# Fitting a minibinder to the loops and strands of an acetyltransferase

The chemical problem at this site was how to grip a surface made largely of loops. Several of their residues are glycines, which offer only backbone, while aliphatic, aromatic and polar side chains lie close by. A binder has to cover this mixed surface while paying for the water it displaces from polar groups.

The target was an acetyltransferase, possibly one domain of it: MLNGQYYNAFDQELLKDREIAKQLCKKLNNLEDGSQLERVKIIKTLLQTDQECWIESPFRCDYGYNIEIGDNFYANFGCVILDCNKVKIGDNVKFGPNVQVYTATHPTDVTDRIAGKEMAYPIEIGDNVWIGGSSIILPGVTIGKNTTIGAGSIVTKDIPDNVVAVGNPCRVIKEIN

The starting design was a helical minibinder of 65 residues: SEMTPLEKLFSILMGEPGMTAAEMVEQLRQLARDNPDDPEIQEMAEELIATYASPEFAAFFDSLQ

Backbone model:
């Protein structure tokens, strides 16, 4: 499933793994107000991490265990991480509301798509990155450290370190130093 | 303890829930007006305003909110 090759999304082990993640996300998303300790415990179980983090509800992902976070990760409500391949997130990363991170895609070849083939490419988000709300990060993208992605951006290509980038498609507008 | 102009710009770029493209543009314009002698803020605000005010991106952005 790694390296962006075709994989079988209906494999029984993968179906079981996605069901576990789905149930943990349901539990997270149904927590009552004031359940901060339980929320953190569920997030750490889902991501298989000891790192400090906070994820607002609702949240969805495919597996959880393919999401590798650094310290102090924050995601606002409505975020989705389709971690069919690795999603590596550095330290002090902040997602605005409704940020979507997609490692999975379907082939453009109609025969392969009808056959149910899927591809997944890893995503990397560097340290101290801010991703503005309603942005979408597409498969195989690397976002460099200290970069800010403006709200509503569609990130189709790698973004260098230390910039402000925005738009559809997302483009660098300024270096920050 | 007051936010720097750059910190204010990043805060705008995070986007509040329900904010329209027109509201983004107005906040960026106000930031530029508040910092008339800061050429970096002027340049970034100009580029960001051009993006959020473009009819195609504004319609797209507003559809997401």
């Amino acid at each position: 499933m790694l390296n962006g090759q075709y994989y079988n999304a209906f494999d029984q082990e993968l179906l079981k793994d996605r069901e576990i993640a789905k149930q943990l996300c349901k539990k997270l998303n149904n927590l009552e107000d004031g359940s901060q300790l339980e929320r953190v415990k569920i997030i750490k179980t889902l991501l298989q991490t000891d790192q400090e983090c906070w994820i607002e509800s609702p949240f969805r992902c495919d597996y959880g265990y393919n999401i590798e976070i650094g310290d102090n990760f924050y995601a606002n409500f409505g975020c989705v991480i389709l971690d069919c391949n690795k999603v590596k997130i550095g330290d002090n990363v902040k997602f605005g509301p409704n940020v979507q991170v997609y490692t999975a895609t379907h082939p453009t070849d109609v025969t392969d798509r009808i056959a149910g083939k899927e591809m997944a490419y890893p995503i990397e988000i560097g340290d101290n990155v801010w991703i503005g709300g309603s942005s979408i990060i597409l498969p195989g993208v690397t976002i460099g450290k200290n970069t800010t992605i403006g709200a509503g951006s569609i990130v189709t290509k790698d973004i260098p370190d230390n910039v402000v980038a925005v738009g559809n498609p997302c483009r660098v507008i300024k270096e920050i130093n | 303890s007051e936010m720097t102009p750059l910190e204010k710009l990043f805060s705008i770029l995070m986007g509040e829930p329900g904010m329209t493209a027109a509201e983004m543009v107005e906040q960026l314009r106000q930031l530029a007006r508040d910092n008339p002698d800061d050429p970096e803020i002027q340049e970034m605000a100009e580029e960001l305003i051009a993006t959020y005010a473009s009819p195609e991106f504004a319609a797209f952005f507003d559809s997401l909110q």

The structures and effects described here were all predicted by models, and none was checked by experiment. Each trial made one substitution in the best binder so far, which I call the reference.

## Helices 3 and 4

The first trial was F57N, in binder helix 4, where Phe57 lay against target Gly152, Gly167 and Asn168. Against the reference, it likely lost on binding by a wide margin. The variant could not be placed on the target with confidence. A broad ring suits the exposed backbone of glycines, and a small polar amide presumably could not cover it.

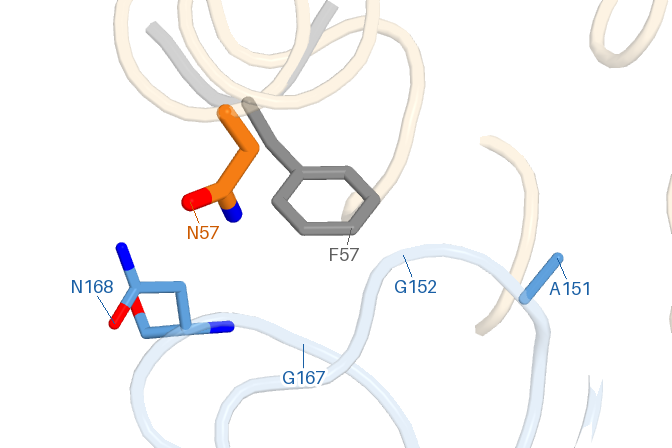
F57N beside target Gly152, Gly167 and Asn168, with the old side chain in gray, the new one in orange and target residues in blue. These views use one predicted model apiece and draw its polar contacts as dashes; the text follows the consensus of the predictions, so the two can differ.

T51V changed a helix 3 threonine that touched target Val166 and hydrogen bonded to target Arg171. All told, the variant was predicted to bind more strongly, and it became the reference. Val51 kept the Val166 contact without the hydrogen bond, and binder Leu6 gained a contact with target Ile176. Perhaps shielding a hydroxyl from water here had cost more than its hydrogen bond returned.

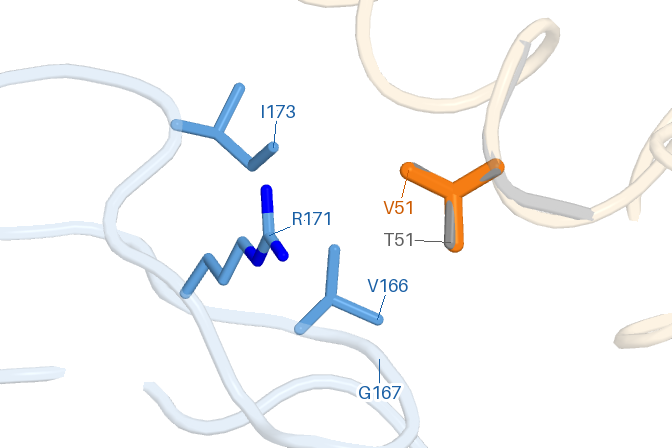
T51V with target Val166, Arg171 and Ile173.

Back in helix 4, F60V replaced a ring resting on target Ile154 and Asn168. In the model, this variant seemed to bind less strongly than the reference. Val60 made no lasting contact with the target, probably because it was too short to reach. Binder Tyr52 picked up packing against target Ala151, but that apparently did not compensate.

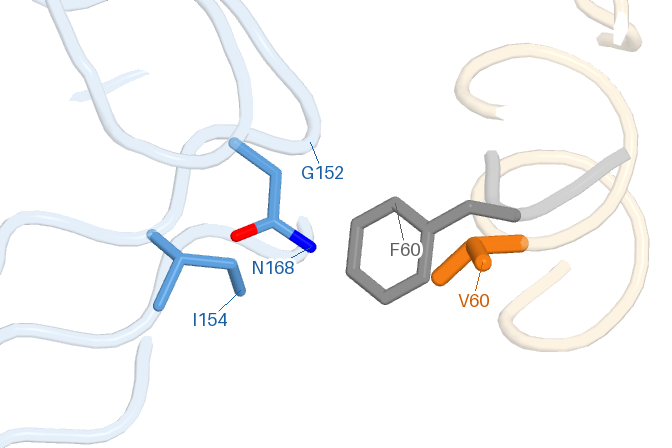
F60V with target Ile154 and Asn168.

## The binder's loops and the target's Val166 region

P17K altered a binder loop proline that sat against target Phe77 and Pro97. Engineered into the reference, it roughly preserved predicted binding. Lys17 found no steady partner, and binder Leu6 and Phe10 both lost touch with target Ile176. The tie suggested that these contacts contributed little. As with any tie, the reference stayed unchanged.

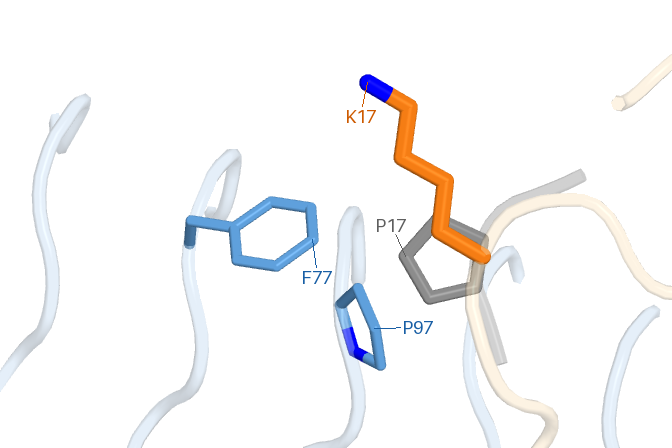
P17K with target Phe77 and Pro97.

V51A trimmed the helix 3 valine that leaned on target Val166. For predicted binding it was likely a wash, and Val51 stayed. Ala51 only grazed Val166, while binder Phe57 gained a contact there and binder Leu6 left target Ile176. Since alanine served about as well, the earlier benefit of valine may have come mostly from removing threonine's hydroxyl.

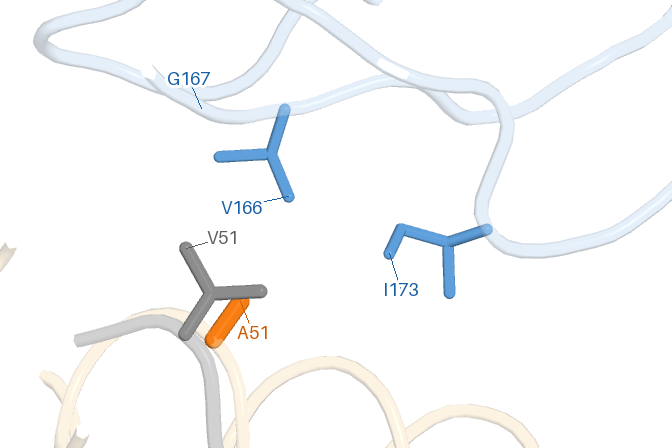
V51A with target Val166, Gly167 and Ile173.

Q65K changed the binder's terminal glutamine, which only brushed target Ser134. Against the reference, it likely tied on modelled binding. Lys65 held no consistent contact, and binder Leu6 again slipped off target Ile176. This end of the chain probably faced mostly water, where either polar side chain would be comfortable.

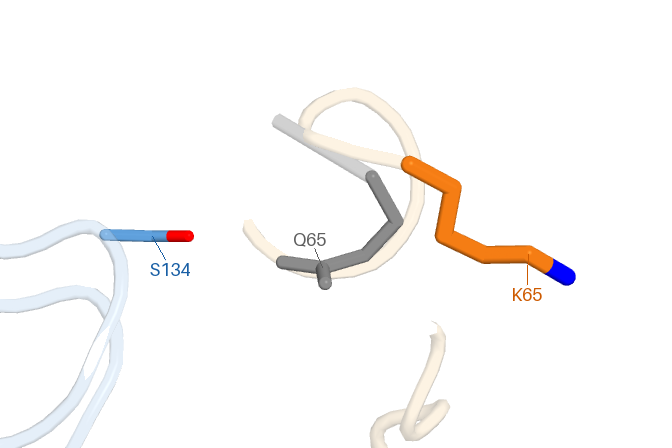
Q65K with target Ser134.

F57M revisited the helix 4 phenylalanine, which in this reference covered target Gly167 and Asn168. Overall, the variant was computed to bind far more weakly. No reliable arrangement of the complex emerged. With both asparagine and methionine faring badly, hydrophobicity alone looked insufficient, and the flat, rigid shape of the ring was probably what mattered.

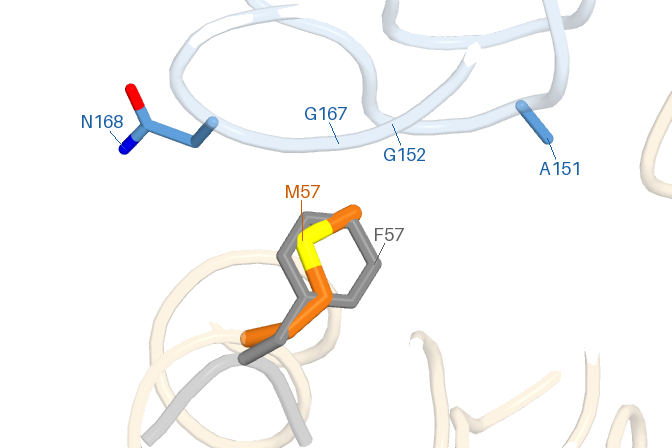
F57M with target Gly152, Gly167 and Asn168.

## Helices 1 and 3

M44I replaced a helix 3 methionine lying against target Lys174 and Ile176. The variant seemed, by prediction, to bind more strongly than the reference, and it was carried forward. Ile44 kept the Lys174 contact and traded Ile176 for Val164, on a target strand. A branched, less flexible side chain may have fitted the strand surface better while giving up less freedom of motion.

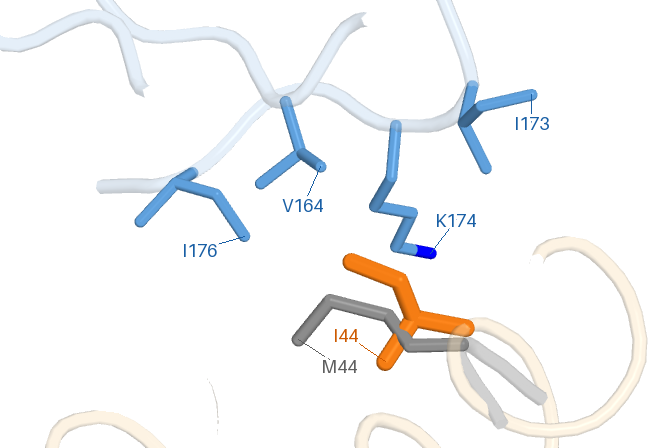
M44I with target Val164, Lys174 and Ile176.

In helix 1, S11M lengthened a serine that scarcely reached target Trp130. Built into the reference, it left computed binding about the same and was not kept. Met11 did settle against the tryptophan. The added contact may simply have been too modest to repay the cost of ordering a flexible side chain.

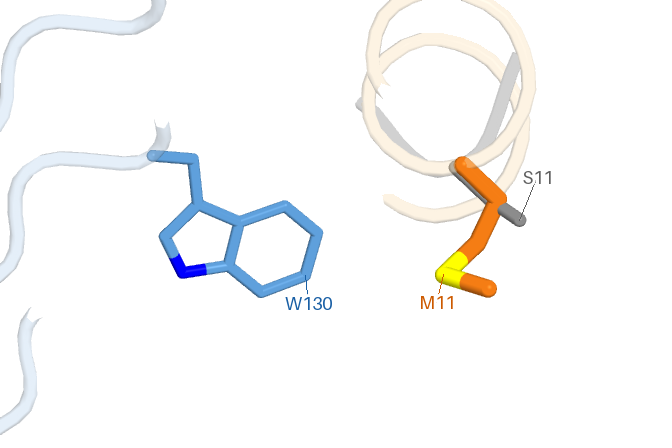
S11M with target Trp130.

L13Q changed a helix 1 leucine that packed against target Thr148 and Gly150 and shared a backbone-to-backbone hydrogen bond with target Ala151. It was likely a large setback for predicted binding. Gln13 retained only the Gly150 contact. Although glutamine has the same backbone groups, the hydrogen bond disappeared, suggesting that leucine's packing had held the main chain in position to form it.

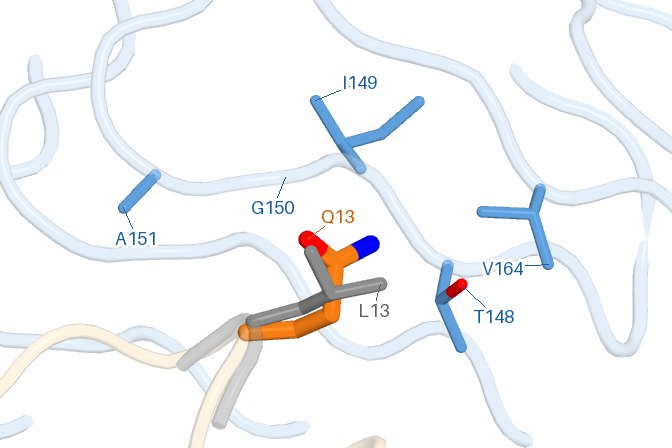
L13Q with target Thr148, Gly150 and Ala151.

V51R put arginine in place of the helix 3 valine touching target Val166. Against the reference, it was predicted to lose heavily on binding. The model gave no dependable placement from which to read contacts. A long cation might have been crowded in a spot that accepted valine and alanine, and nearby target Arg171 might also have repelled it.

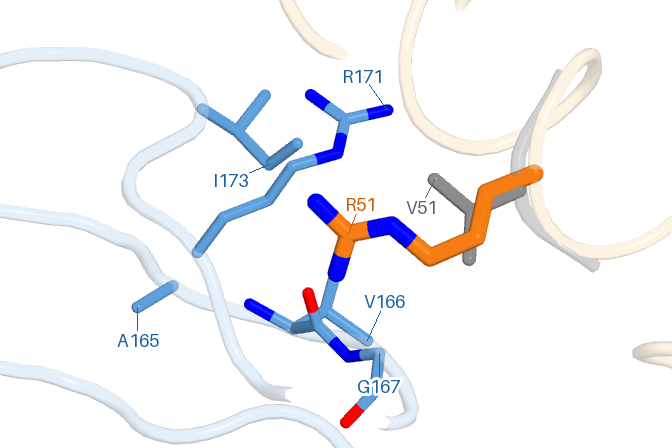
V51R laid onto the earlier design's pose, with target Val166, Arg171 and Ile173.

Next door, Y52R replaced a tyrosine that lay on target Val166 and hydrogen bonded to the backbone of target Ala151. All told, the variant was expected to bind much more weakly. Its position on the target was also uncertain. Arginine can donate hydrogen bonds, but it presumably could not reproduce the way tyrosine combines a packing surface with a rigidly positioned hydroxyl.

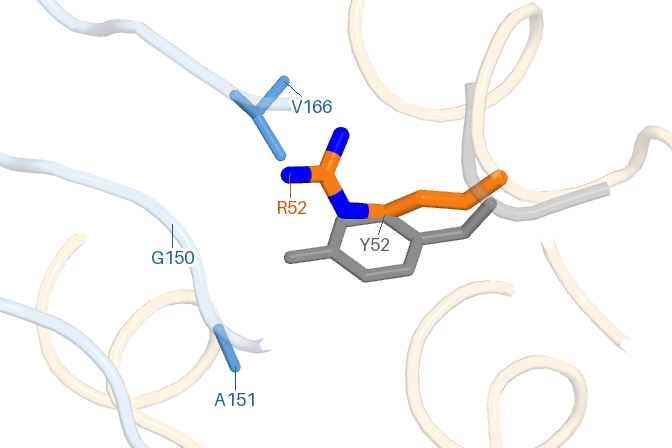
Y52R laid onto the earlier design's pose, with target Gly150, Ala151 and Val166.

## The target loops around Ser134, Trp130 and Gly152

L64F introduced a ring near the end of helix 4, where Leu64 touched target Ser134. The modelled variant seemed to bind far less strongly than the reference. Phe64 still touched Ser134, so the contacts did not explain the loss. One possibility was that the larger, stiffer side chain disturbed how the helix sat.

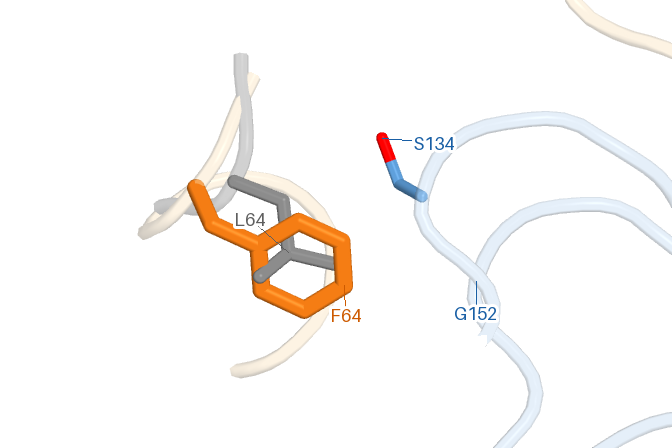
L64F with target Ser134 and Gly152.

F10R exchanged a helix 1 phenylalanine that rested on target Trp130 and Thr148. Engineered into the reference, it greatly tightened predicted binding, and this variant became the new reference. Arg10 still lay against Trp130, but it also hydrogen bonded to the backbone of target Asn128 and Thr147 and to the side chains of target Asn128 and Thr148. Binder Leu48 gained a contact with target Val164 as well. Arginine probably suited this spot because it could cover the tryptophan while its guanidinium group satisfied oxygen atoms to which phenylalanine offered no donor.

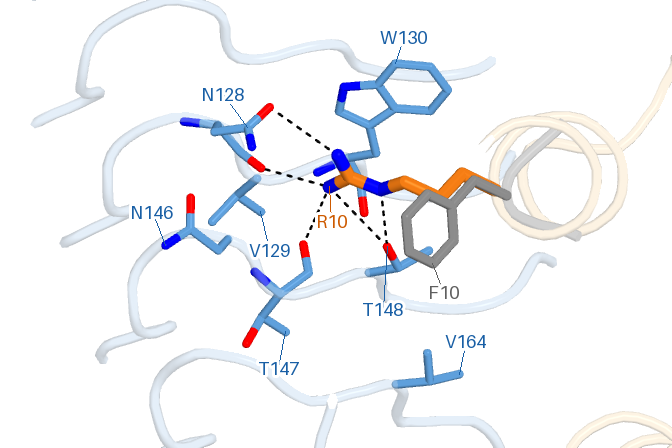
F10R with target Asn128, Trp130, Thr147 and Thr148.

F61L removed the helix 4 ring that covered target Ala151 and Gly152. It was likely a setback for computed binding. Leu61 made only glancing contact with both residues. Such small target residues project very little, so the binder probably had to supply the reach and breadth, and leucine had less of each.

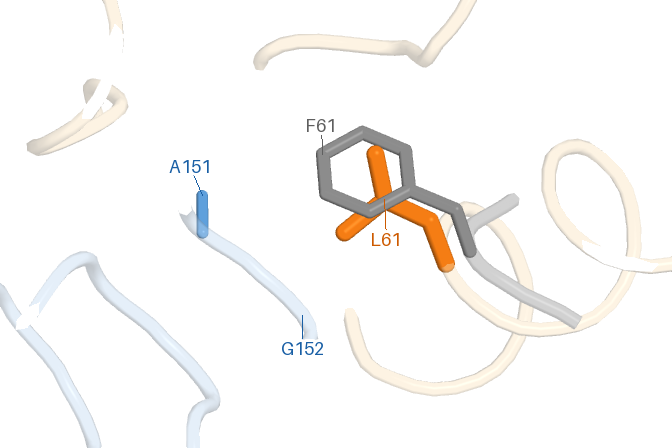
F61L with target Ala151 and Gly152.

L64Y returned to binder Leu64, which now touched both Ser134 and Gly152 of the target. Against the reference, it likely lost on modelled binding. Tyr64 kept only the Ser134 contact. Both aromatic replacements had now fared worse than leucine, which suggested that a ring fitted this position poorly, with or without a hydroxyl.

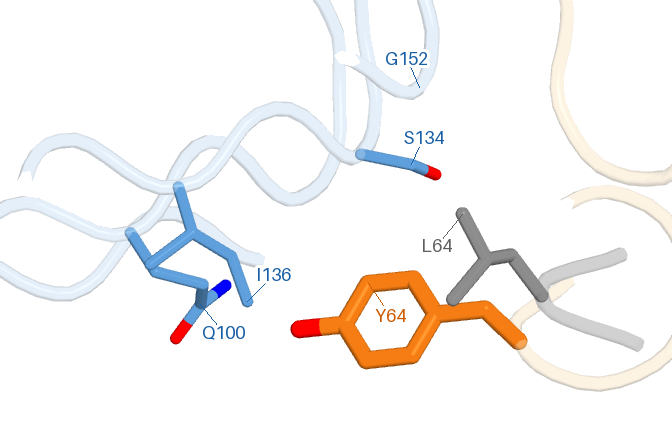
L64Y with target Gln100, Ser134, Ile136 and Gly152.

## The target's Val166 strand and Asn128 loop

V51A was tried again, now alongside binder Ile44 and Arg10, with Val51 still against target Val166. The variant seemed in the model to bind about as strongly as the reference, so valine remained. Ala51 once more barely reached Val166, supporting the idea that close packing mattered less here than being small and nonpolar.

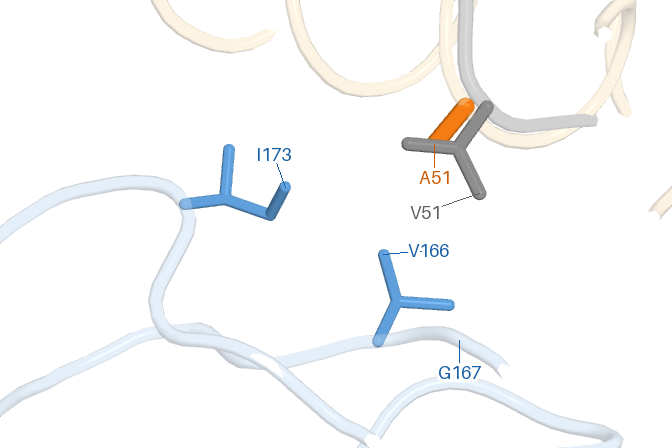
V51A with target Val166, Gly167 and Ile173.

R10M replaced the helix 1 arginine that lay on target Trp130 and hydrogen bonded to target Asn128, Thr147 and Thr148. By prediction, it bound far less strongly than the reference. Met10 touched Trp130 and Thr148, much as phenylalanine had, but the hydrogen bonds vanished and binder Leu48 lost its contact with target Val164. A long, flexible chain was apparently not enough, which pointed to arginine's polar head as the source of its advantage.

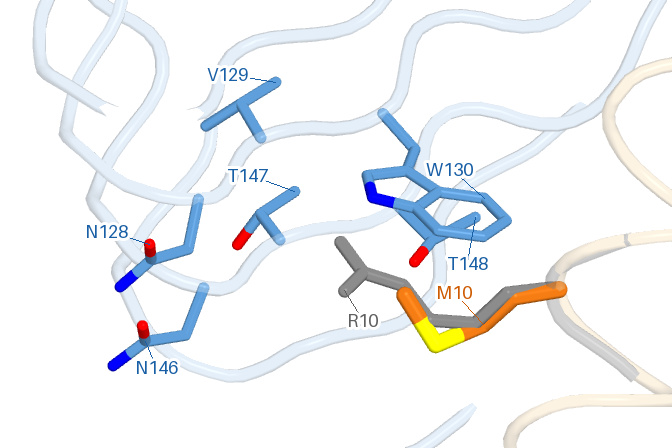
R10M with target Asn128, Trp130, Thr147 and Thr148.

## The whole interface

The best design carried F10R/M44I/T51V and was predicted to bind far more strongly than the starting design, with a confidently modelled interface.

Its sequence was: SEMTPLEKLRSILMGEPGMTAAEMVEQLRQLARDNPDDPEIQEIAEELIAVYASPEFAAFFDSLQ

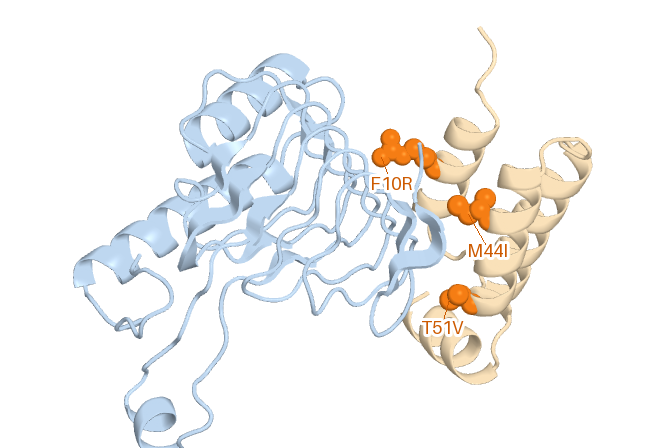
The final complex, with the target in pale blue, the binder in pale orange and the side chains of F10R/M44I/T51V as orange spheres.

In binder helix 1, the predictions favored arginine at position 10, where it could lie on target Trp130 and hydrogen bond to the neighboring loops, and leucine at 13, against target Thr148 and Gly150. Binder Met14 also packed on Trp130 and made a backbone hydrogen bond with target Gly133, though it was never varied.

In helix 3, they favored isoleucine over methionine at 44, a small nonpolar residue at 51, and tyrosine at 52 to bridge target Val166 and the Ala151 backbone. Helix 4 did best with phenylalanines at 57, 60 and 61 spread over the target's glycine-rich loops, and with leucine at 64. Binder positions 11, 17 and 65 each tolerated the one substitution tried.

The predictions argued against replacing the helix 4 rings with smaller or more flexible side chains, adding a ring at 64, putting glutamine at 13, or leaving position 10 purely hydrophobic. They also disfavored arginine at 51 and 52, beside target Val166. An added charge was favored only where the modelled side chain found hydrogen bond partners on the target.